A binder for this site has to cover hydrophobic side chains while also satisfying the backbone, amide and charged groups that lie among them. The target is the UPF0235 protein BegalDRAFT_0095 from Gammaproteobacteria, and the binder is a nanobody. All structures and outcomes here are computed predictions, not laboratory measurements.

Target sequence: MTFYRWDGADLILSVHVQPRASQTNIVGVHQDRLKIRTTATPVDGQANAELIKLLAKTFGVAKSHITLLQGDTSREKRFKIQSPRQLPPFIEKNE

Starting nanobody: QVQLQESGGGLVQAGGSLRLSCAASGNISRTGIMGWYRQAPGKEREFVAAITLLRNTKYADSVKGRFTISRDNAKNTVYLQMNSLKPEDTAVYYCASIYPRYWGQGTQVTVSS

Predicted structure:
Amino acid sequence: MTFYRWDGADLILSVHVQPRASQTNIVGVHQDRLKIRTTATPVDGQANAELIKLLAKTFGVAKSHITLLQGDTSREKRFKIQSPRQLPPFIEKNE
Amino acid sequence: QVQLQESGGGLVQAGGSLRLSCAASGNISRTGIMGWYRQAPGKEREFVAAITLLRNTKYADSVKGRFTISRDNAKNTVYLQMNSLKPEDTAVYYCASIYPRYWGQGTQVTVSS
Repeated sequence: MTFYRWDGADLILSVHVQPRASQTNIVGVHQDRLKIRTTATPVDGQANAELIKLLAKTFGVAKSHITLLQGDTSREKRFKIQSPRQLPPFIEKNE
Repeated sequence: QVQLQESGGGLVQAGGSLRLSCAASGNISRTGIMGWYRQAPGKEREFVAAITLLRNTKYADSVKGRFTISRDNAKNTVYLQMNSLKPEDTAVYYCASIYPRYWGQGTQVTVSS
């Protein structure tokens, strides 16, 4: 089960988005992806903005340190999180 | 805002068991990952266990096999079943949500020899 990988000090995170939920939060790990539910649809910038806000708070970085690498309008998204300052329990520092 | 209230701490003999509860109230639908941390006198707060809404679990090595985290989503409550307790498990145990980050007040667990 590998939903993340390290690229030096940066974290590459594979996400599956569950849209049109009642909440925006991290649901858990399913297969090779971190499942995140969101109140928005995945086909507009609102979903991406909500996800970036959630990830910034979760990993302790400014929103500008989070880059959407893949999946601008897709449920399957990939993010780069630049030098995260905190990690949730399910992600271990490599090195 | 989420409020977290721990209960179930107390004094127990080594080898005994305790079950901690953490009741969440307020805007609890925002809490996905819940966990337990502990702080012994003179030490830093350390991770004990975490659970997701999908029931993925993670344990600190020091408690693996002895402690079990679980959740009852209908009651918005997370539990920590602590078996085979040792004096080194003595600490204040804190319930936490991971995002948004909230802490409970803590409950004392004391394990006597």

Numbering runs sequentially along each chain, not by an antibody scheme. Every replacement is made in the binder, on the best design so far.

## Round 1

Problem: Is predicted binding weaker or stronger with Ser29→Ile + Ala50→Glu + Thr52→Ser?

Solution: Much weaker, with no reliable pose. In the starting design, Ser29 in CDR1 touches target Gln23 and hydrogen-bonds through its backbone to target Asn25 and Arg37. In CDR2, Ala50 rests on target Pro89 and Phe90, and Thr52 on target Gly28 and Phe90. Burying glutamate against those rings could be costly, but no replacement is isolated.

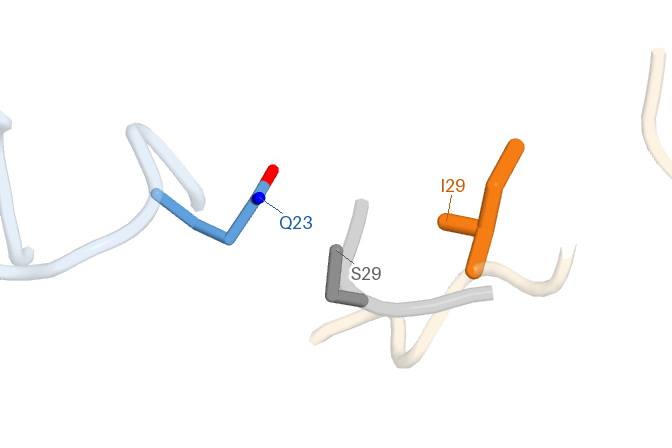
Ser29→Ile near target Gln23, laid onto the earlier pose, with the old side chain gray, the new one orange and target residues blue. Each close-up shows one of several predicted models, with close polar atoms joined by dashes; only those that persist from model to model count as bonds in the text.

## Round 2

Problem: Is Asn56→Asp + Ile98→Leu + Arg101→Lys a predicted upgrade?

Solution: No, it is a downgrade, and its placement is uncertain. Asn56 in CDR2 had hydrogen-bonded to the backbone of target Val29, and Ile98 in CDR3 had touched target Pro89, while Arg101 had no steady partner. Aspartate puts a charge at an existing contact, making it a plausible suspect.

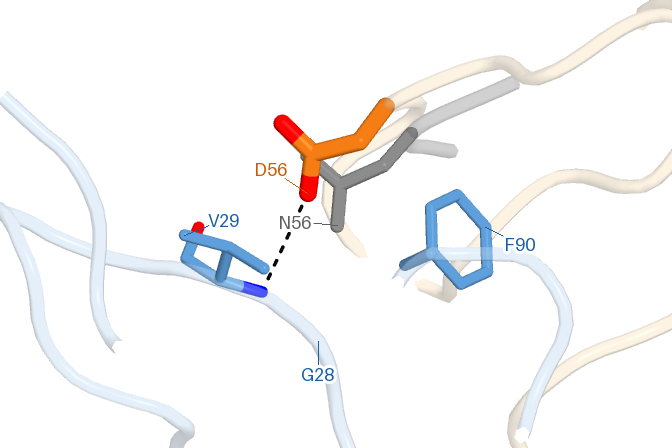
Asn56→Asp beside target Gly28, Val29 and Phe90.

## Round 3

Problem: Which is predicted to bind more tightly, the Thr52→Ser variant or the starting design?

Solution: The variant, which becomes the best design so far. Without threonine's methyl group, binder position 52 keeps target Phe90 but lets go of Gly28. Binder Ala50 also loses its contact with that phenylalanine. A smaller side chain may fit more comfortably, though the contacts do not explain the gain.

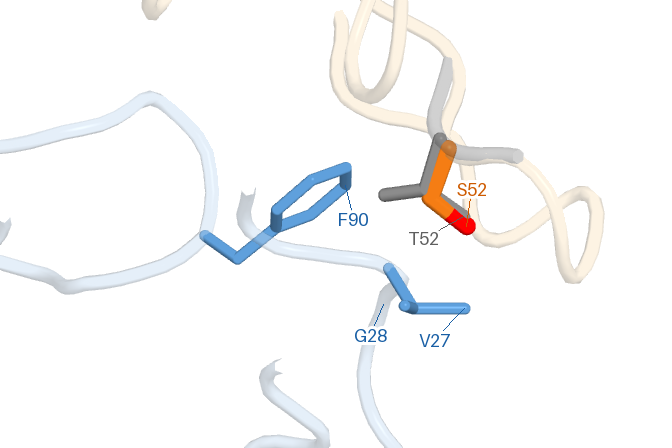
Thr52→Ser beside target Val27, Gly28 and Phe90.

## Round 4

Problem: Does Thr31→Asn + Gly32→Leu + Ala50→Thr weaken or strengthen predicted binding?

Solution: It weakens it greatly, leaving no dependable pose. Thr31 and Gly32 in CDR1 had only grazed the target strand around Asn25, and Ala50 had sat against target Pro89. Added bulk may crowd the interface, or the loop may need glycine's flexibility.

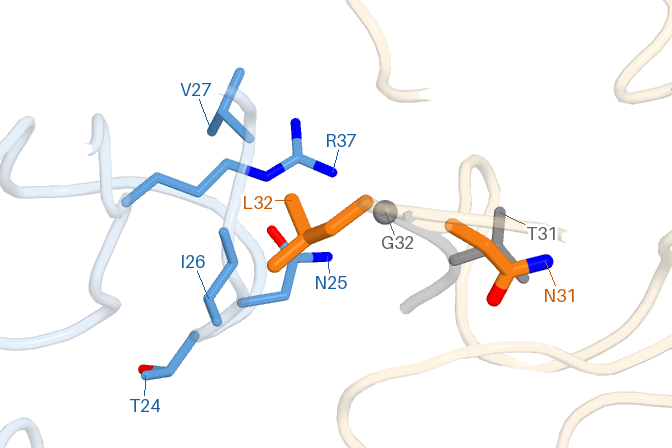
Gly32→Leu + Thr31→Asn laid onto the earlier pose, near target Asn25, Ile26 and Arg37.

## Round 5

Problem: Does Leu53→Phe upgrade predicted binding?

Solution: No, it is a sideways move and is not kept. Both residues at this CDR2 position touch target Val27 and form a backbone-to-backbone hydrogen bond with it, which does not require a particular side chain. New contacts elsewhere, including binder Leu54 against target Lys35, bring no clear benefit.

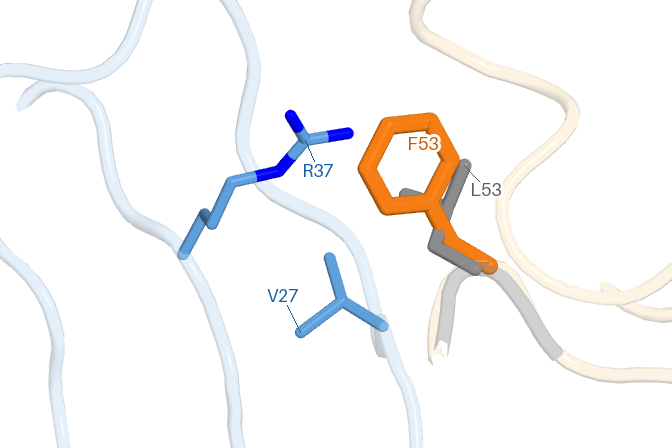
Leu53→Phe near target Val27 and Arg37.

## Round 6

Problem: Between Ser29→Ala + Leu54→Thr + Thr57→Pro and the best design so far, which has the tighter predicted binding?

Solution: The best design so far, by a wide margin, and the variant finds no convincing pose. Binder Ser29 had bonded through its backbone to target Arg37, binder Leu54 had covered target Val27 and Gly28, and binder Thr57 had brushed target Phe90. Threonine offers less hydrophobic surface than leucine, and proline restricts the backbone, so either could contribute.

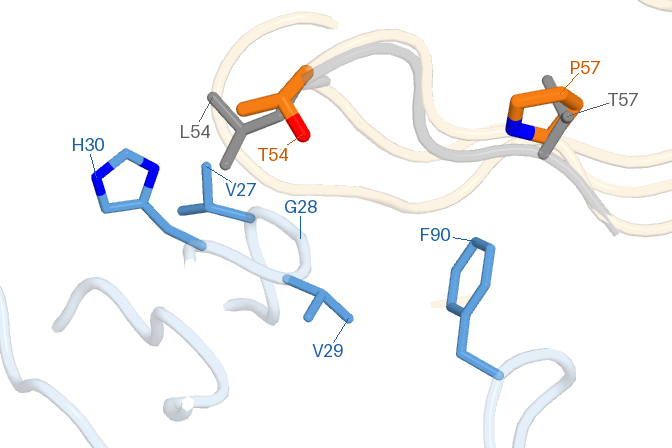
Leu54→Thr + Thr57→Pro laid onto the earlier pose, near target Val27, Gly28 and Phe90.

## Round 7

Problem: Is the binder with Thr57→Val predicted to be weaker or stronger?

Solution: Neither, so threonine stays. Swapping a hydroxyl for a methyl leaves this CDR2 residue just skimming target Phe90. Binder Ser29 loses its bond to target Arg37 and binder Arg30 lets go of target Gln23, at little apparent cost.

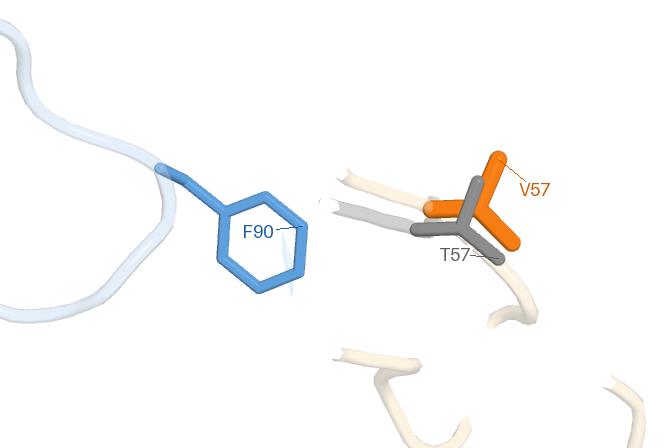
Thr57→Val near target Phe90.

## Round 8

Problem: Is Ser52→Pro an upgrade in predicted binding?

Solution: No, it is a large downgrade, with no trustworthy pose. Serine had nestled against target Phe90. Proline removes both the hydroxyl and the backbone NH, and its ring may distort CDR2 just before binder Leu53 pairs with the target strand.

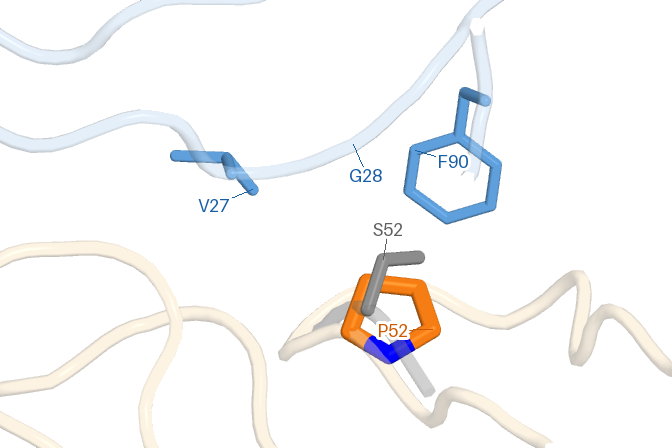
Ser52→Pro beside target Val27, Gly28 and Phe90.

## Round 9

Problem: Compare Ser29→Asn + Arg30→Glu + Tyr99→Leu with the best design so far: which is expected to bind more tightly?

Solution: The variant, and all three replacements carry forward. Asn29 rests on target Gln23, whereas serine had bonded through its backbone to target Arg37. Glu30 gives up arginine's hydrogen bond to target Gln23 and only grazes that residue and Asn25. In CDR3, Leu99 meets target Thr58 instead of tyrosine's partners, target Leu54 and Lys57. An acidic CDR1 may suit the nearby target arginine, but no salt bridge appears and the credit cannot be divided.

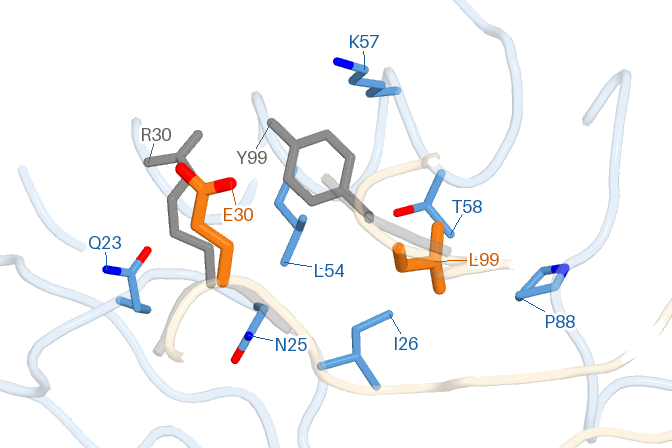
Tyr99→Leu + Arg30→Glu with target Gln23, Asn25, Leu54, Lys57 and Thr58.

## Round 10

Problem: Does Thr57→Lys make predicted binding weaker or stronger?

Solution: Weaker. Like threonine, lysine hardly reaches target Phe90, although binder Phe47 in the framework gains contact with target Pro89. The contacts leave the decline unexplained. Since valine is tolerated here, a branched side chain may help support CDR2.

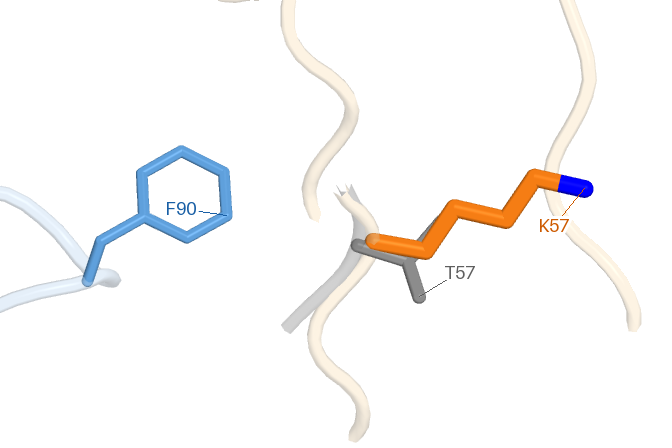
Thr57→Lys near target Phe90.

## Round 11

Problem: Does Ser52→Ala + Thr57→Ser + Leu99→Ile count as a predicted upgrade?

Solution: No, it is a downgrade. Ala52 still touches target Phe90, Ser57 still skims it, and Ile99 still meets target Thr58. Binder Asn56 even adds contact with target Gly28. The cost may lie in a lost hydroxyl or altered branching, which these contacts do not reveal.

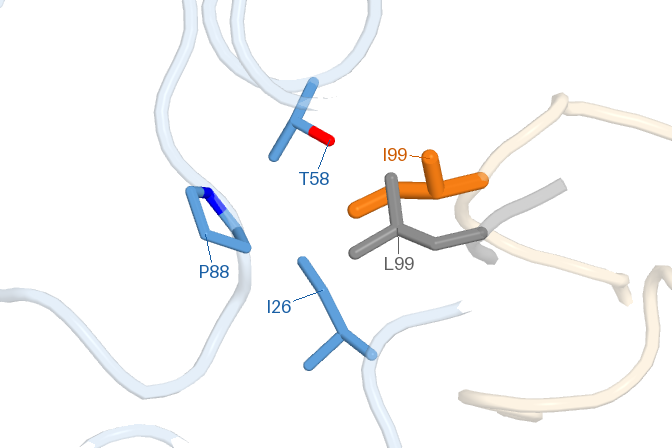
Leu99→Ile near target Ile26, Thr58 and Pro88.

## Round 12

Problem: Which binds more tightly in the prediction, the Asn56→Asp variant or the best design so far?

Solution: The best design so far, by a long way. Aspartate keeps a hydrogen bond to the backbone of target Val29 but no longer packs against Val29 or Phe90. Binder Ser52 loses that phenylalanine too, and gains by binder Phe47 and Lys58 do not compensate. A carboxylate is probably costly to shield from water beside these hydrophobic groups, which may also account for round 2.

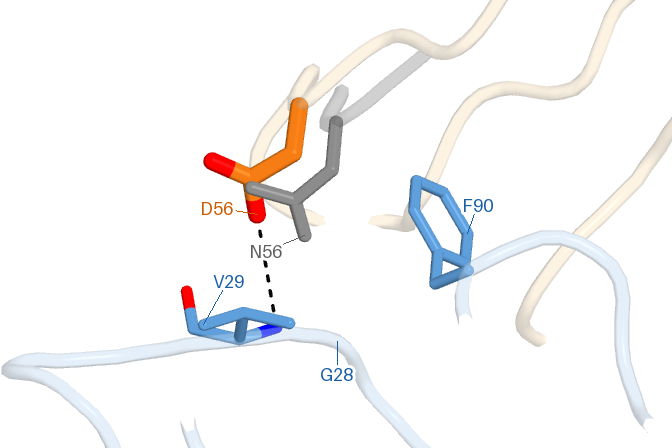
Asn56→Asp with target Gly28, Val29 and Phe90.

## Round 13

Problem: Is predicted binding weaker or stronger with Gly32→Ser + Asn56→Met + Lys58→Tyr?

Solution: Far weaker, with no settled pose. Methionine cannot supply asparagine's hydrogen bond to target Val29. Binder Lys58 in CDR2 had lain against target Phe90 and formed a salt bridge with target Glu92, which tyrosine cannot make. Serine also adds bulk where glycine had brushed target Asn25 and Ile26. Any of these might matter.

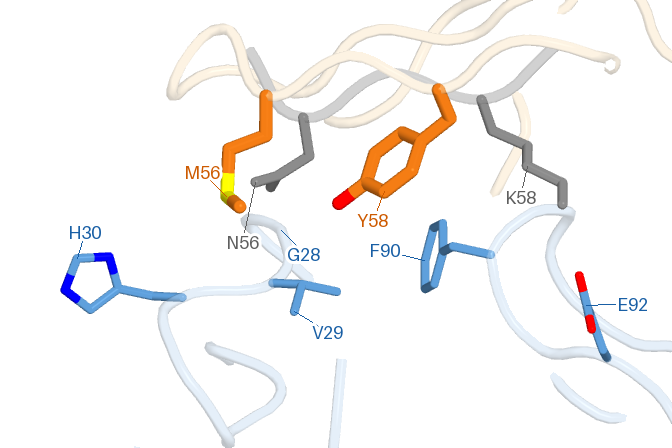
Asn56→Met + Lys58→Tyr near target Val29, Phe90 and Glu92.

## Round 14

Problem: Is Leu54→Tyr expected to upgrade binding?

Solution: No, it is a downgrade. Tyrosine keeps leucine's contacts with target Val27 and Gly28 and extends to target His30 and Lys35. Touching more residues need not mean fitting better: the rigid ring may suit this surface less well than leucine does.

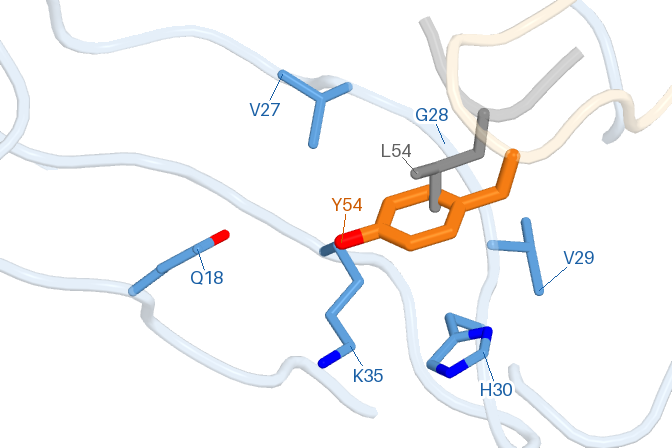
Leu54→Tyr with target Val27, Gly28, His30 and Lys35.

## Round 15

Problem: Set Asn56→Gln + Ile98→Thr + Leu99→Tyr against the best design so far: which has the tighter predicted binding?

Solution: The variant, by a large margin, and all three replacements are kept. Gln56 preserves the hydrogen bond to target Val29 and the packing on Val29 and Phe90. Thr98 only brushes target Pro89, which isoleucine had pressed against. Tyr99 leaves target Thr58 for Thr24, Leu54 and Lys57, where its ring can cover hydrocarbon surface.

Elsewhere, binder Ile33 gains a backbone-to-backbone hydrogen bond with target Ile26, while binder Glu30 and Phe47 settle against target Gln23 and Pro89, respectively. This suggests better overall seating, though no single replacement can claim it.

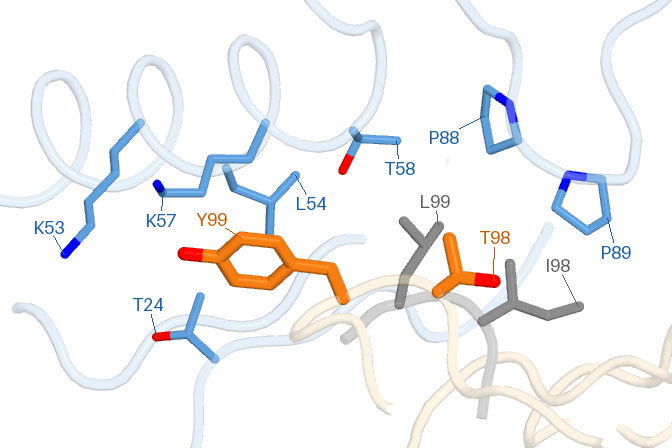
Leu99→Tyr + Ile98→Thr with target Thr24, Leu54, Lys57, Thr58 and Pro89.

## Round 16

Problem: Does Thr31→Val + Gln56→Val + Tyr99→Leu weaken or strengthen predicted binding?

Solution: It weakens it sharply, and no credible pose emerges. Thr31, which had grazed target Asn25, loses its hydroxyl. Val56 has no amide to bond with target Val29, and Leu99 lacks the ring that had reached target Thr24, Leu54 and Lys57. Their separate costs are unresolved.

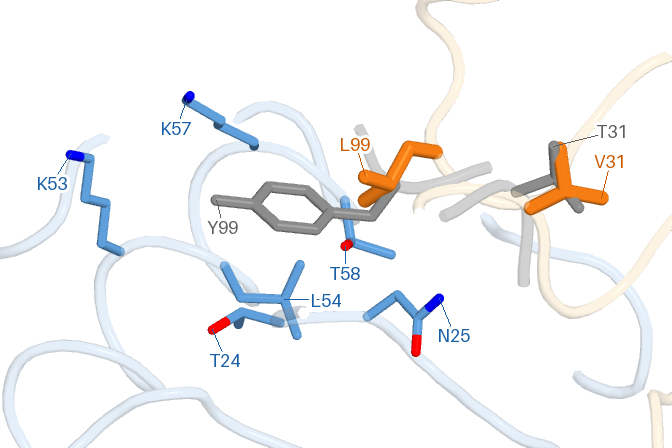
Tyr99→Leu + Thr31→Val near target Thr24, Asn25, Leu54 and Lys57.

## Round 17

Problem: Is Asn29→Phe + Gly32→Asp + Leu54→Phe a predicted upgrade?

Solution: No, it is a steep downgrade, and the pose is unreliable. Asn29 had bonded through its backbone to target Gln23, Asn25 and Arg37, Gly32 had skimmed target Asn25 and Ile26, and binder Leu54 had covered target Val27 and Gly28. All three positions grow, so crowding along the strand is plausible.

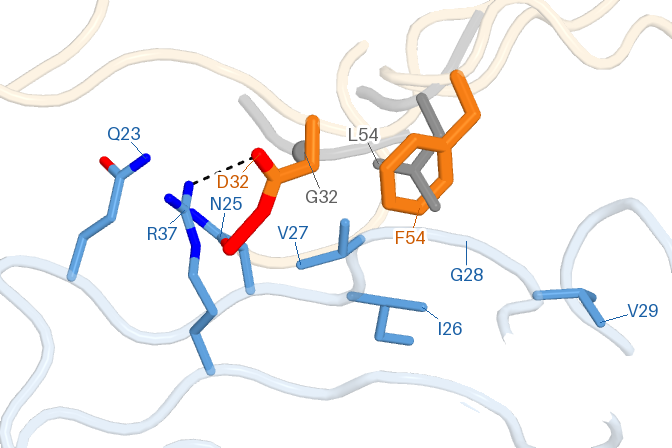
Leu54→Phe + Gly32→Asp near target Asn25, Ile26, Val27 and Gly28.

## Round 18

Problem: Which is predicted to bind more tightly, the Thr31→Val variant or the best design so far?

Solution: The best design so far, by a wide margin. Valine grazes target Asn25, as threonine did, and also Arg37. However, binder Ile33 loses its backbone bond to target Ile26, and binder Glu30 leaves target Gln23. Closer contact between binder Thr98 and target Pro88 and Pro89 does not make up for this. The two side chains are similar in shape, so threonine's hydroxyl probably helps organize CDR1.

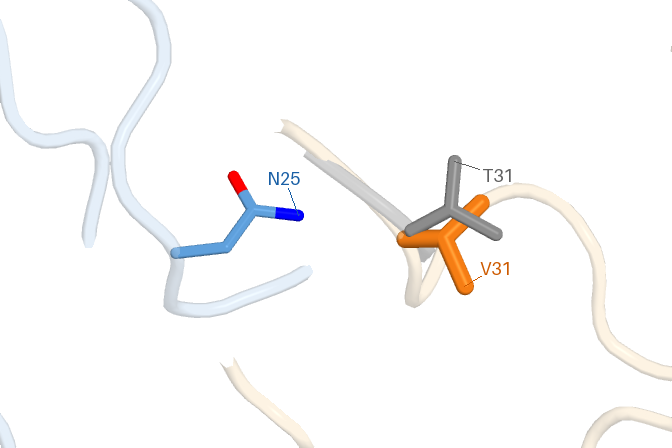
Thr31→Val near target Asn25.

## What the predictions favor

The best design overall comes from round 15 and carries Ser29→Asn + Arg30→Glu + Thr52→Ser + Asn56→Gln + Ile98→Thr, with Tyr99 restored. Its modelled interface is confident, and it is predicted to bind far better than the starting nanobody.

Final sequence: QVQLQESGGGLVQAGGSLRLSCAASGNINETGIMGWYRQAPGKEREFVAAISLLRQTKYADSVKGRFTISRDNAKNTVYLQMNSLKPEDTAVYYCASTYPRYWGQGTQVTVSS

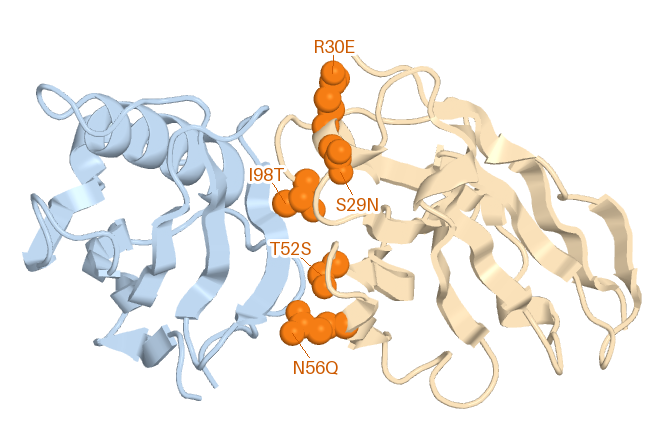
The final complex, with the target pale blue, the binder pale orange and side chains that differ from the start as orange spheres.

The predictions favor backbone pairing along the target strand, with binder Ile33 meeting target Ile26 and binder Leu53 meeting target Val27. Binder position 53 accepts phenylalanine too, while binder position 54 does best with leucine. Binder position 56 suits a neutral amide that bonds to the backbone of target Val29. In CDR1, the favored combination is Asn29, Glu30, Thr31 and Gly32.

Around target Pro89 and Phe90, the favored binder residues are hydrophobic Ile33 and Phe47, small Ala50 and Ser52, and Lys58, which also pairs with target Glu92. Binder Tyr99 covers the target helix alongside the smaller Thr98, although neither is tested alone.

On the binder, the predictions argue against proline at 52, tyrosine at 54, aspartate at 56, lysine at 57 and valine at 31. Enlarging Gly32 or Ala50 also looks risky, but that evidence comes only from combined replacements.